# An antibody Fv against a sigma-70 region 4 protein, substitution by substitution

A tyrosine projected from a target helix where the antibody's heavy and light chains met, with lysines, arginines and a hydrophobic patch nearby. The target was an RNA polymerase sigma-70 region 4 domain-containing protein from the Terrabacteria group.

Target sequence: MIGSKTSFYKWIDDIKKAYRHRNELEEKLQFYETRLIGYNAVTYDSIGSSSTKNNVEDNLLYVIGKIDKVKARLDKAQKLIDEYKSFKSKLKPQEALVLEYLVETSLSKTVIASRLSISRSFFYIIIDRIINY

Starting Fv: VH: EVQLVESGGGLVQPGGSLRLSCAASGFTFSDYNMHWVRQAPGKGLEWVSAISSDGGRIYYADSVKGRFTISRDNSKNTLYLQMNSLRAEDTAVYYCARLDTYDASIYLDVWGQGTLVTVSS VL: DIQMTQSPSSLSASVGDRVTITCQASQDNLAFYNWYQQKPGKAPKLLIYDVYDLHTGVPSRFSGSGSGTDFTFTISSLQPEDIATYYCQQLLLYSGTFGQGTKVEIK

This is the structural model for those sequences.
Amino acid sequence: MIGSKTSFYKWIDDIKKAYRHRNELEEKLQFYETRLIGYNAVTYDSIGSSSTKNNVEDNLLYVIGKIDKVKARLDKAQKLIDEYKSFKSKLKPQEALVLEYLVETSLSKTVIASRLSISRSFFYIIIDRIINY
Amino acid sequence: EVQLVESGGGLVQPGGSLRLSCAASGFTFSDYNMHWVRQAPGKGLEWVSAISSDGGRIYYADSVKGRFTISRDNSKNTLYLQMNSLRAEDTAVYYCARLDTYDASIYLDVWGQGTLVTVSS
Amino acid sequence: DIQMTQSPSSLSASVGDRVTITCQASQDNLAFYNWYQQKPGKAPKLLIYDVYDLHTGVPSRFSGSGSGTDFTFTISSLQPEDIATYYCQQLLLYSGTFGQGTKVEIK
């Protein structure tokens, strides 16, 4: 239960942030995982001095740690998105569509109401129904 | 306030020696790896040397290996660079920099103001 | 060994323009890739660490991205205070290689 308009719009903003962060984190994760997979084929025993090898090996621990942190942040963002999708699936079709426009687009409230062929006053009635679900 | 202050730069003849100091304050110096980076007038940044927090690992750029010696005194919160057999191409502003480890990442987050070394006959 | 090839070496743009600087590492070595800003007569300042992440206090108009050994630094809307030289860096715990630098000027 959302409880207030202030809490509702904060929740909307948090979901928007979760979508943005998920996209960024997926790119970052792919970058690190691809590099780590490519690294497994490199034979440092056939290359350079032991000090060079130790320098690279010490860095590997940081890359592995980074991957773990990115995965944890991605899981957190995905959990919020999944909770939003679950809540949206319980709403009446028109309520779900209003919520989807608010979360998944940058359209103004006026444009959203226009696209749905509803008055601004009825748009706010729909918002109240979502908040008081 | 985290701060690094270099000193010891000056004019020296080719073949001469100079010792740079980098005084650290506002953080636990003994927890951090330290780097020297130099910049010739009008040129880009060039990495010079690094030393681990305990002094047990030391690395040099090929251009200075055998001539420069990095060291640290954790009791005095000071990093040093002993420069011997100086050449004209060693003329640069020398920066000390702290390697920080945050967010499972590494970077040089704190830099000194630099000290100018001029090698000229 | 490792080379960081940075381009362009200089650029001139108007306030509000999008500015893009690229860097290519000759090989990866599982290093970390950072971006620094240096204003004349000043020490370098860290802007972006680990390809993507803004250092504390860095404005959101700065961003970074990477794919393979190719890295991009972007200023989404150039401001007068962004006049500086920018450096990419490949960093290991005990070594680092800088790109040649990119001087950014206002038209």

All structures and binding changes described here came from computation rather than experiment. Numbering runs sequentially along each chain; antibody residues are marked heavy or light, and unmarked residues belong to the target.

At the start, that tyrosine, Y62, touched heavy I106, light F32 and light L93. Light L30 lay against R35, L36 and Y39, while salt bridges joined heavy D103 to R73, light D50 to K66 and heavy R57 to D58. Each candidate was made from the best design so far, called the parent.

## Heavy D103W and I106N, light Y52Q

Combining heavy D103W and I106N with light Y52Q gave a large predicted loss. In CDR-H3, the aspartate had paired with R73 and the isoleucine had covered Y62; in CDR-L2, the tyrosine had touched F31. The candidate could not be placed reliably, so blaming the missing charge or nonpolar surface was only an inference. The starting design remained the parent.

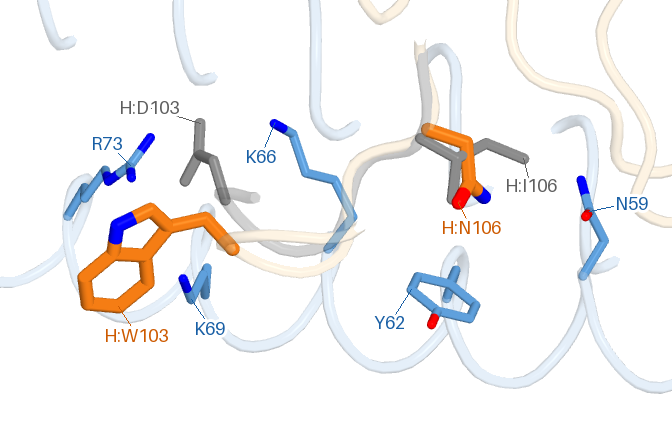
Heavy D103W and I106N overlaid on the parent's pose near Y62, K66 and R73, with old side chains gray, new ones orange and target residues blue. The close-ups each come from a single predicted structure, whose polar contacts are dashed; the description keeps to bonds found in a majority of the models.

## Light V51L and Y52F

Predicted binding improved with light V51L and Y52F, both in CDR-L2. The leucine kept valine's contact with F31, while the ring, now without its hydroxyl, moved from F31 to E24 and K28, whose methylene groups offer nonpolar surface. Light Y33 also reached F31, and a backbone hydrogen bond to R35 passed from light A31 to light N29. Both substitutions were carried forward.

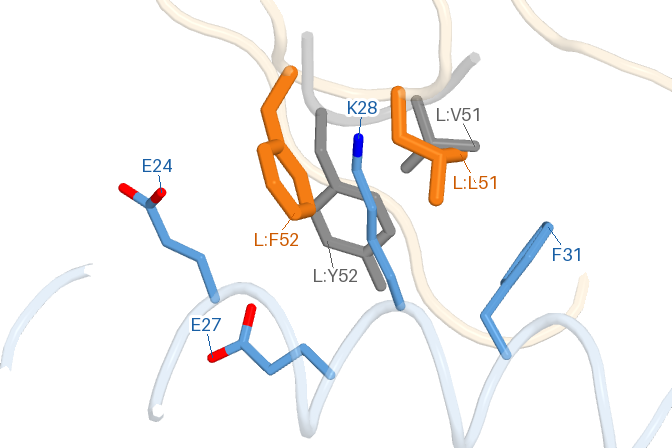
Light V51L and Y52F beside target E24, K28 and F31.

## Heavy I58T and D103N, light L30F

With heavy I58T and D103N plus light L30F, predicted affinity fell sharply. Heavy I58 had made no consistent contact, but heavy D103 had paired with K66, K69 and R73, salt bridges that a neutral amide cannot form. Light L30, in CDR-L1, had nestled among R35, Y39, V56, L60 and V63, possibly too tightly for a ring. No dependable model emerged to test either idea, and the parent stood.

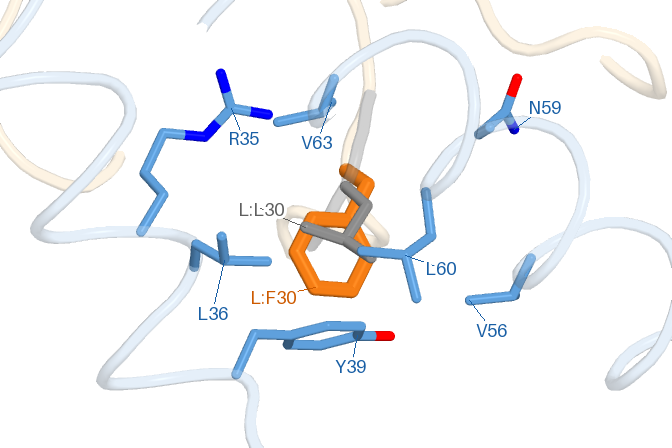
Light L30F among target Y39, V56, L60 and V63.

## Heavy I106V, light L92N and L93Q

Heavy I106V with light L92N and L93Q reduced predicted binding and was dropped. The valine still touched Y62. In CDR-L3, the new asparagine hydrogen-bonded to N59 and the glutamine to Y62, but the backbone bonds from light L93 and light L30 to N59 disappeared. The new bonds may not have repaid those losses and the cost of taking polar groups out of water.

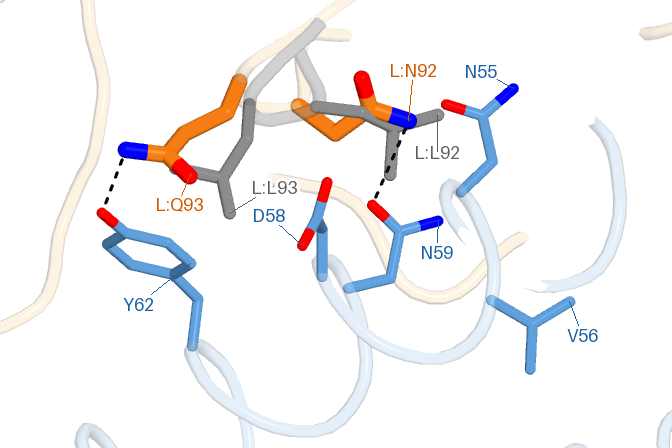
Light L92N and L93Q facing target D58, N59 and Y62.

## Light L30E, D50L and L92N

Light L30E, D50L and L92N brought a steep predicted loss, leaving the parent in place. No trustworthy pose was found. Judging from the parent, glutamate put charge into the hydrophobic patch, while leucine removed the bonds from light D50 to K28, K66 and Y32. Light L92, which had rested on N55 and N59, again became polar.

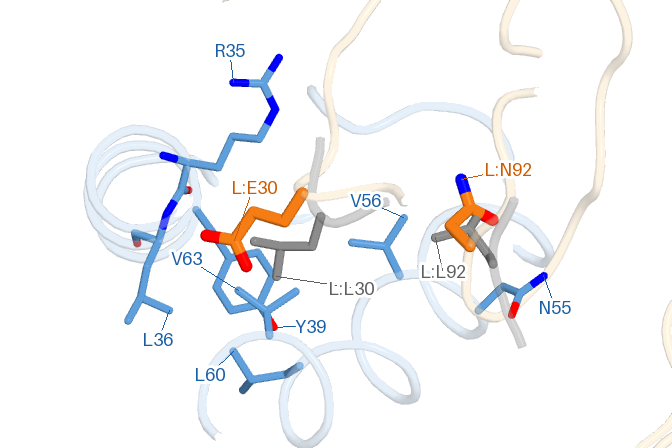
Light L30E and L92N overlaid on the parent's pose near target Y39, N55 and L60.

## Heavy T101W, light D28Y and L30V

Predicted affinity fell for heavy T101W with light D28Y and L30V, and none was kept. Tryptophan touched Y62, as threonine had. Tyrosine stayed against R35 without aspartate's salt bridge, and the shorter valine held Y39, L60 and V63 but no longer reached R35 or V56. Either light-chain change could have contributed.

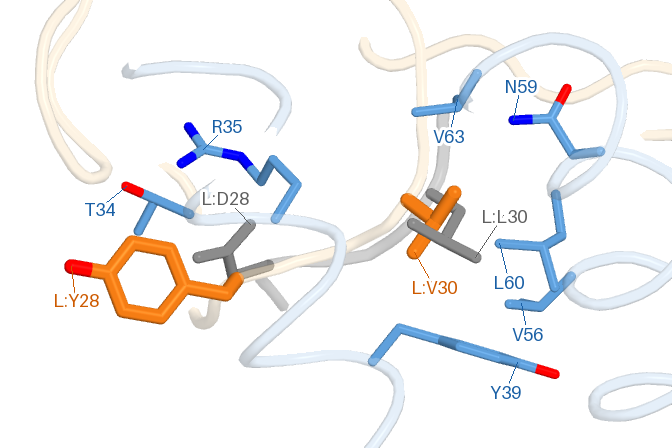
Light D28Y and L30V near target R35, Y39 and V56.

## Light L92H and S95I

The CDR-L3 pair light L92H and S95I produced a predicted loss and was discarded. Histidine kept leucine's contact with N59 but not N55, which isoleucine now met more fully than serine had. Light N29 also lost its backbone bond to R35, suggesting that the disturbance spread to CDR-L1.

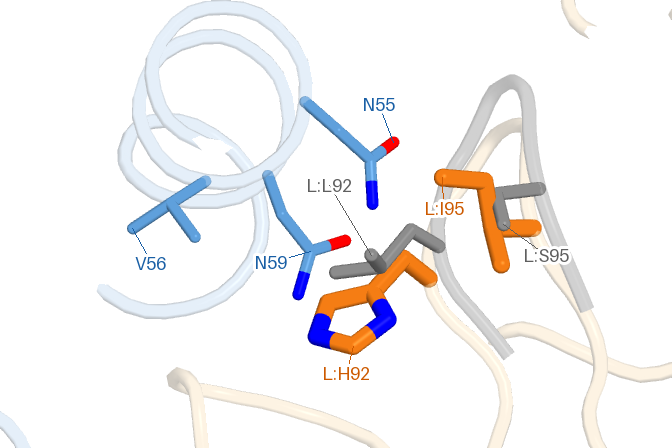
Light L92H and S95I beside target N55, V56 and N59.

## Light L30I, F32L and L93Q

Light L30I, F32L and L93Q lowered predicted affinity, so the parent stayed. Isoleucine still filled the hydrophobic patch, but both it and the glutamine lacked their predecessors' backbone bonds to N59. Light F32 had spanned Y32, Y62, V63 and K66, whereas leucine reached only Y32, probably lacking the breadth to bridge them.

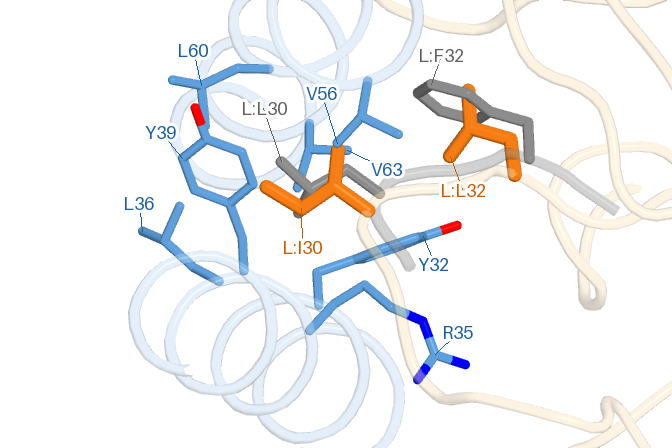
Light L30I and F32L among target Y32, Y39, L60 and V63.

## Light D28M, N29H and L93F

After light D28M, N29H and L93F, predicted binding was essentially unchanged, and the parent was retained. Methionine lay against T34 and R35 without a salt bridge, and histidine preserved the backbone bond to R35. Phenylalanine covered N59 and Y62 but gave up the D58 contact and the backbone bond to N59. Those interactions were apparently either dispensable or compensated.

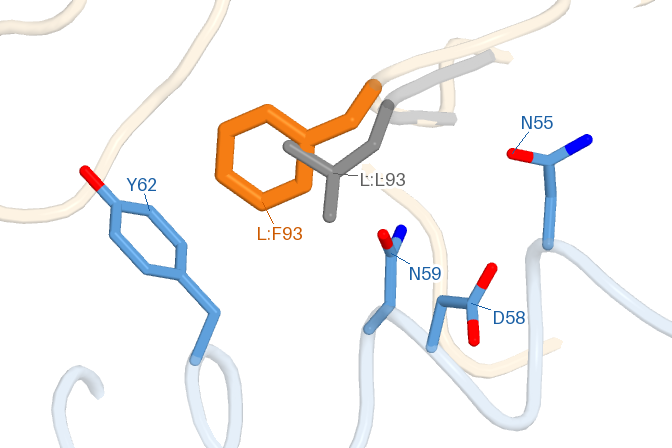
Light L93F facing target D58, N59 and Y62.

## Heavy A104Y, light A31G and F52Y

Heavy A104Y with light A31G and F52Y yielded a predicted gain. In CDR-H3, alanine had touched only K66; tyrosine stretched across Y62, G65, K66 and K69. Light G31 made a backbone bond to R35, where alanine had merely grazed Y32 and N59, and light Y52 hydrogen-bonded to the backbone of E24. Each added something, so the credit could not be divided. This candidate became the parent.

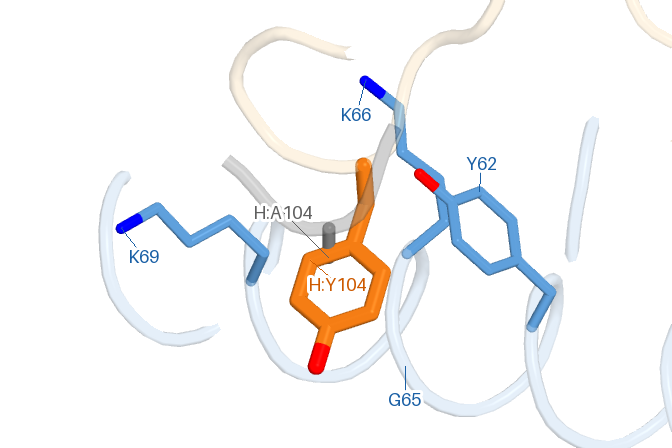
Heavy A104Y beside target Y62, G65, K66 and K69.

## Heavy D103E, light L93Y

Predicted binding was reduced by heavy D103E with light L93Y, and neither was adopted. Glutamate kept the salt bridge to R73 but not to K69, suggesting that length mattered as well as charge. Tyrosine added a hydrogen bond to Y62 but lacked leucine's packing against D58 and N59.

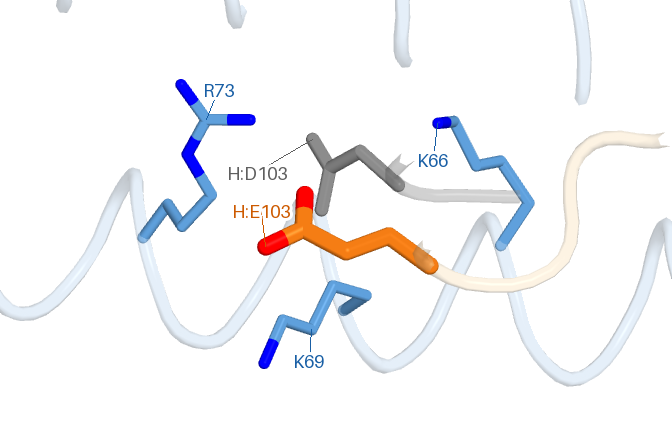
Heavy D103E near target K66, K69 and R73.

## Heavy Y59I, light D50Y and Y52S

Heavy Y59I with light D50Y and Y52S caused a large predicted loss and was set aside. The old tyrosines had bonded to the target backbone, heavy Y59 at S51 and light Y52 at E24, and light D50 had bridged K28 and K66. The candidate's position was too uncertain to interpret, although losing an acid between two lysines was a plausible cost.

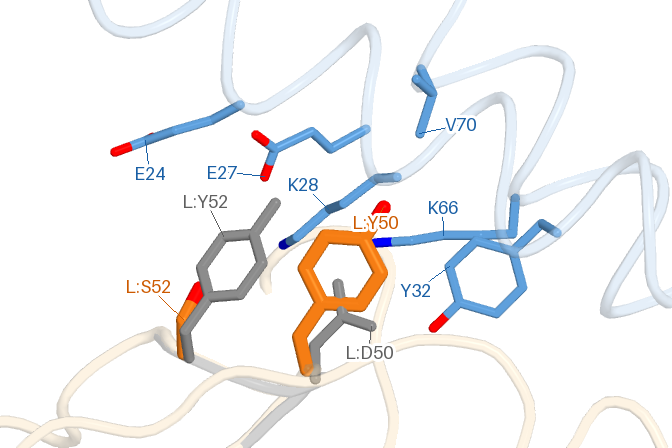
Light D50Y and Y52S overlaid on the parent's pose near target E24, K28, Y32 and K66.

## Heavy R57Q and Y104D, light N29T

For heavy R57Q and Y104D with light N29T, predicted affinity fell far below the parent's, which was kept. In CDR-H2, glutamine lost arginine's hold on N54 and D58. Heavy D104 contacted only K66, and neighbouring heavy D103 lost its salt bridge to K69. Light T29 gave up the backbone bond to R35. Several parts of the interface thus appeared to loosen together.

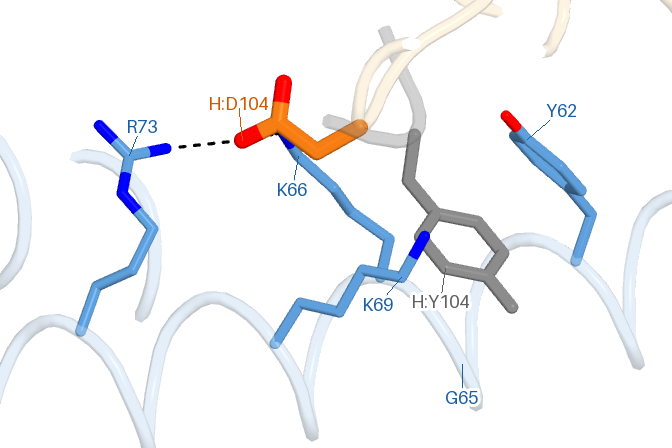
Heavy Y104D near target Y62, K66, K69 and R73.

## Heavy Y104G, light Y33H and Y52F

Heavy Y104G with light Y33H and Y52F raised predicted affinity, and all three were kept. Glycine exchanged tyrosine's broad packing for a backbone hydrogen bond to Y62, perhaps by letting the loop settle closer. Light H33 lost contact with F31, while light F52 shed the bond to E24 and lay along E24, E27 and K28. Light Q90 gained a hydrogen bond to R35. With so much packing lost, the contacts did not fully explain the gain.

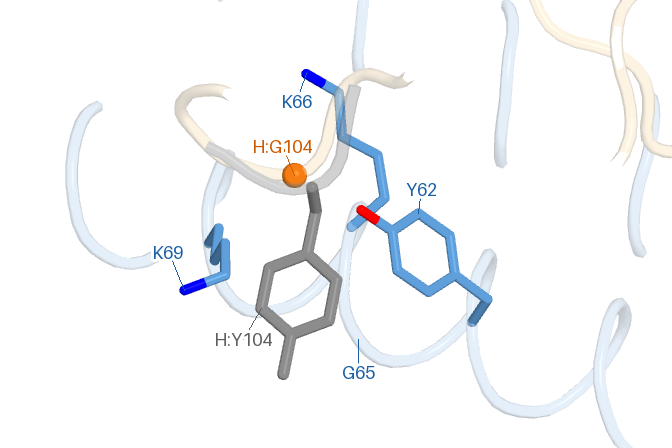
Heavy Y104G beside target Y62, G65, K66 and K69.

## The resulting design

This last candidate was the best overall, with predicted binding greatly improved over the start and an interface modelled with moderate confidence. Its net substitutions were heavy A104G and light A31G, Y33H, V51L and Y52F.

Final Fv: VH: EVQLVESGGGLVQPGGSLRLSCAASGFTFSDYNMHWVRQAPGKGLEWVSAISSDGGRIYYADSVKGRFTISRDNSKNTLYLQMNSLRAEDTAVYYCARLDTYDGSIYLDVWGQGTLVTVSS VL: DIQMTQSPSSLSASVGDRVTITCQASQDNLGFHNWYQQKPGKAPKLLIYDLFDLHTGVPSRFSGSGSGTDFTFTISSLQPEDIATYYCQQLLLYSGTFGQGTKVEIK

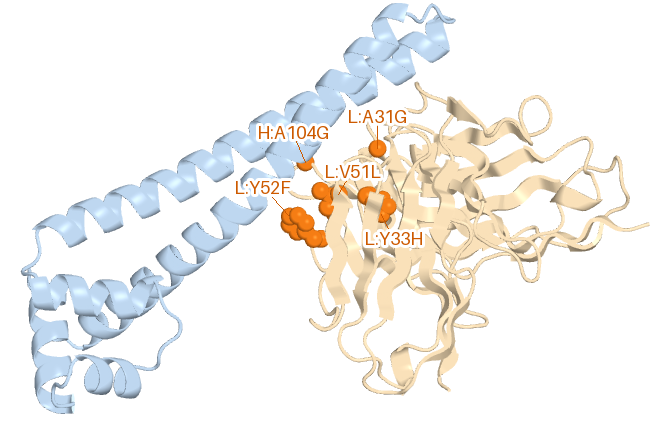
The whole final complex, with the target pale blue, the antibody pale orange and side chains that differ from the start as orange spheres.

## What this target wanted

Because substitutions always came in groups, preferences at single positions remained inferences. The predictions favored aspartates facing the target's basic residues: heavy D103 toward R73, and light D50 between K28 and K66. Every candidate replacing either fared worse, as did the one removing heavy R57 from D58.

They also favored a nonpolar centre, with light L30 against Y39, L60 and V63, light F32 spanning Y32 and Y62, heavy I106 on Y62, and light L92 and L93 around N59. Phenylalanine appeared tolerable at light 93.

Predicted gains accompanied leucine at light 51, an aromatic ring at light 52, and glycines making backbone bonds at light 31 and heavy 104, although tyrosine also served at the latter. The predictions argued against charging or reshaping light L30, shrinking light F32, or trading the CDR-L3 leucines for polar side chains, even when that added hydrogen bonds.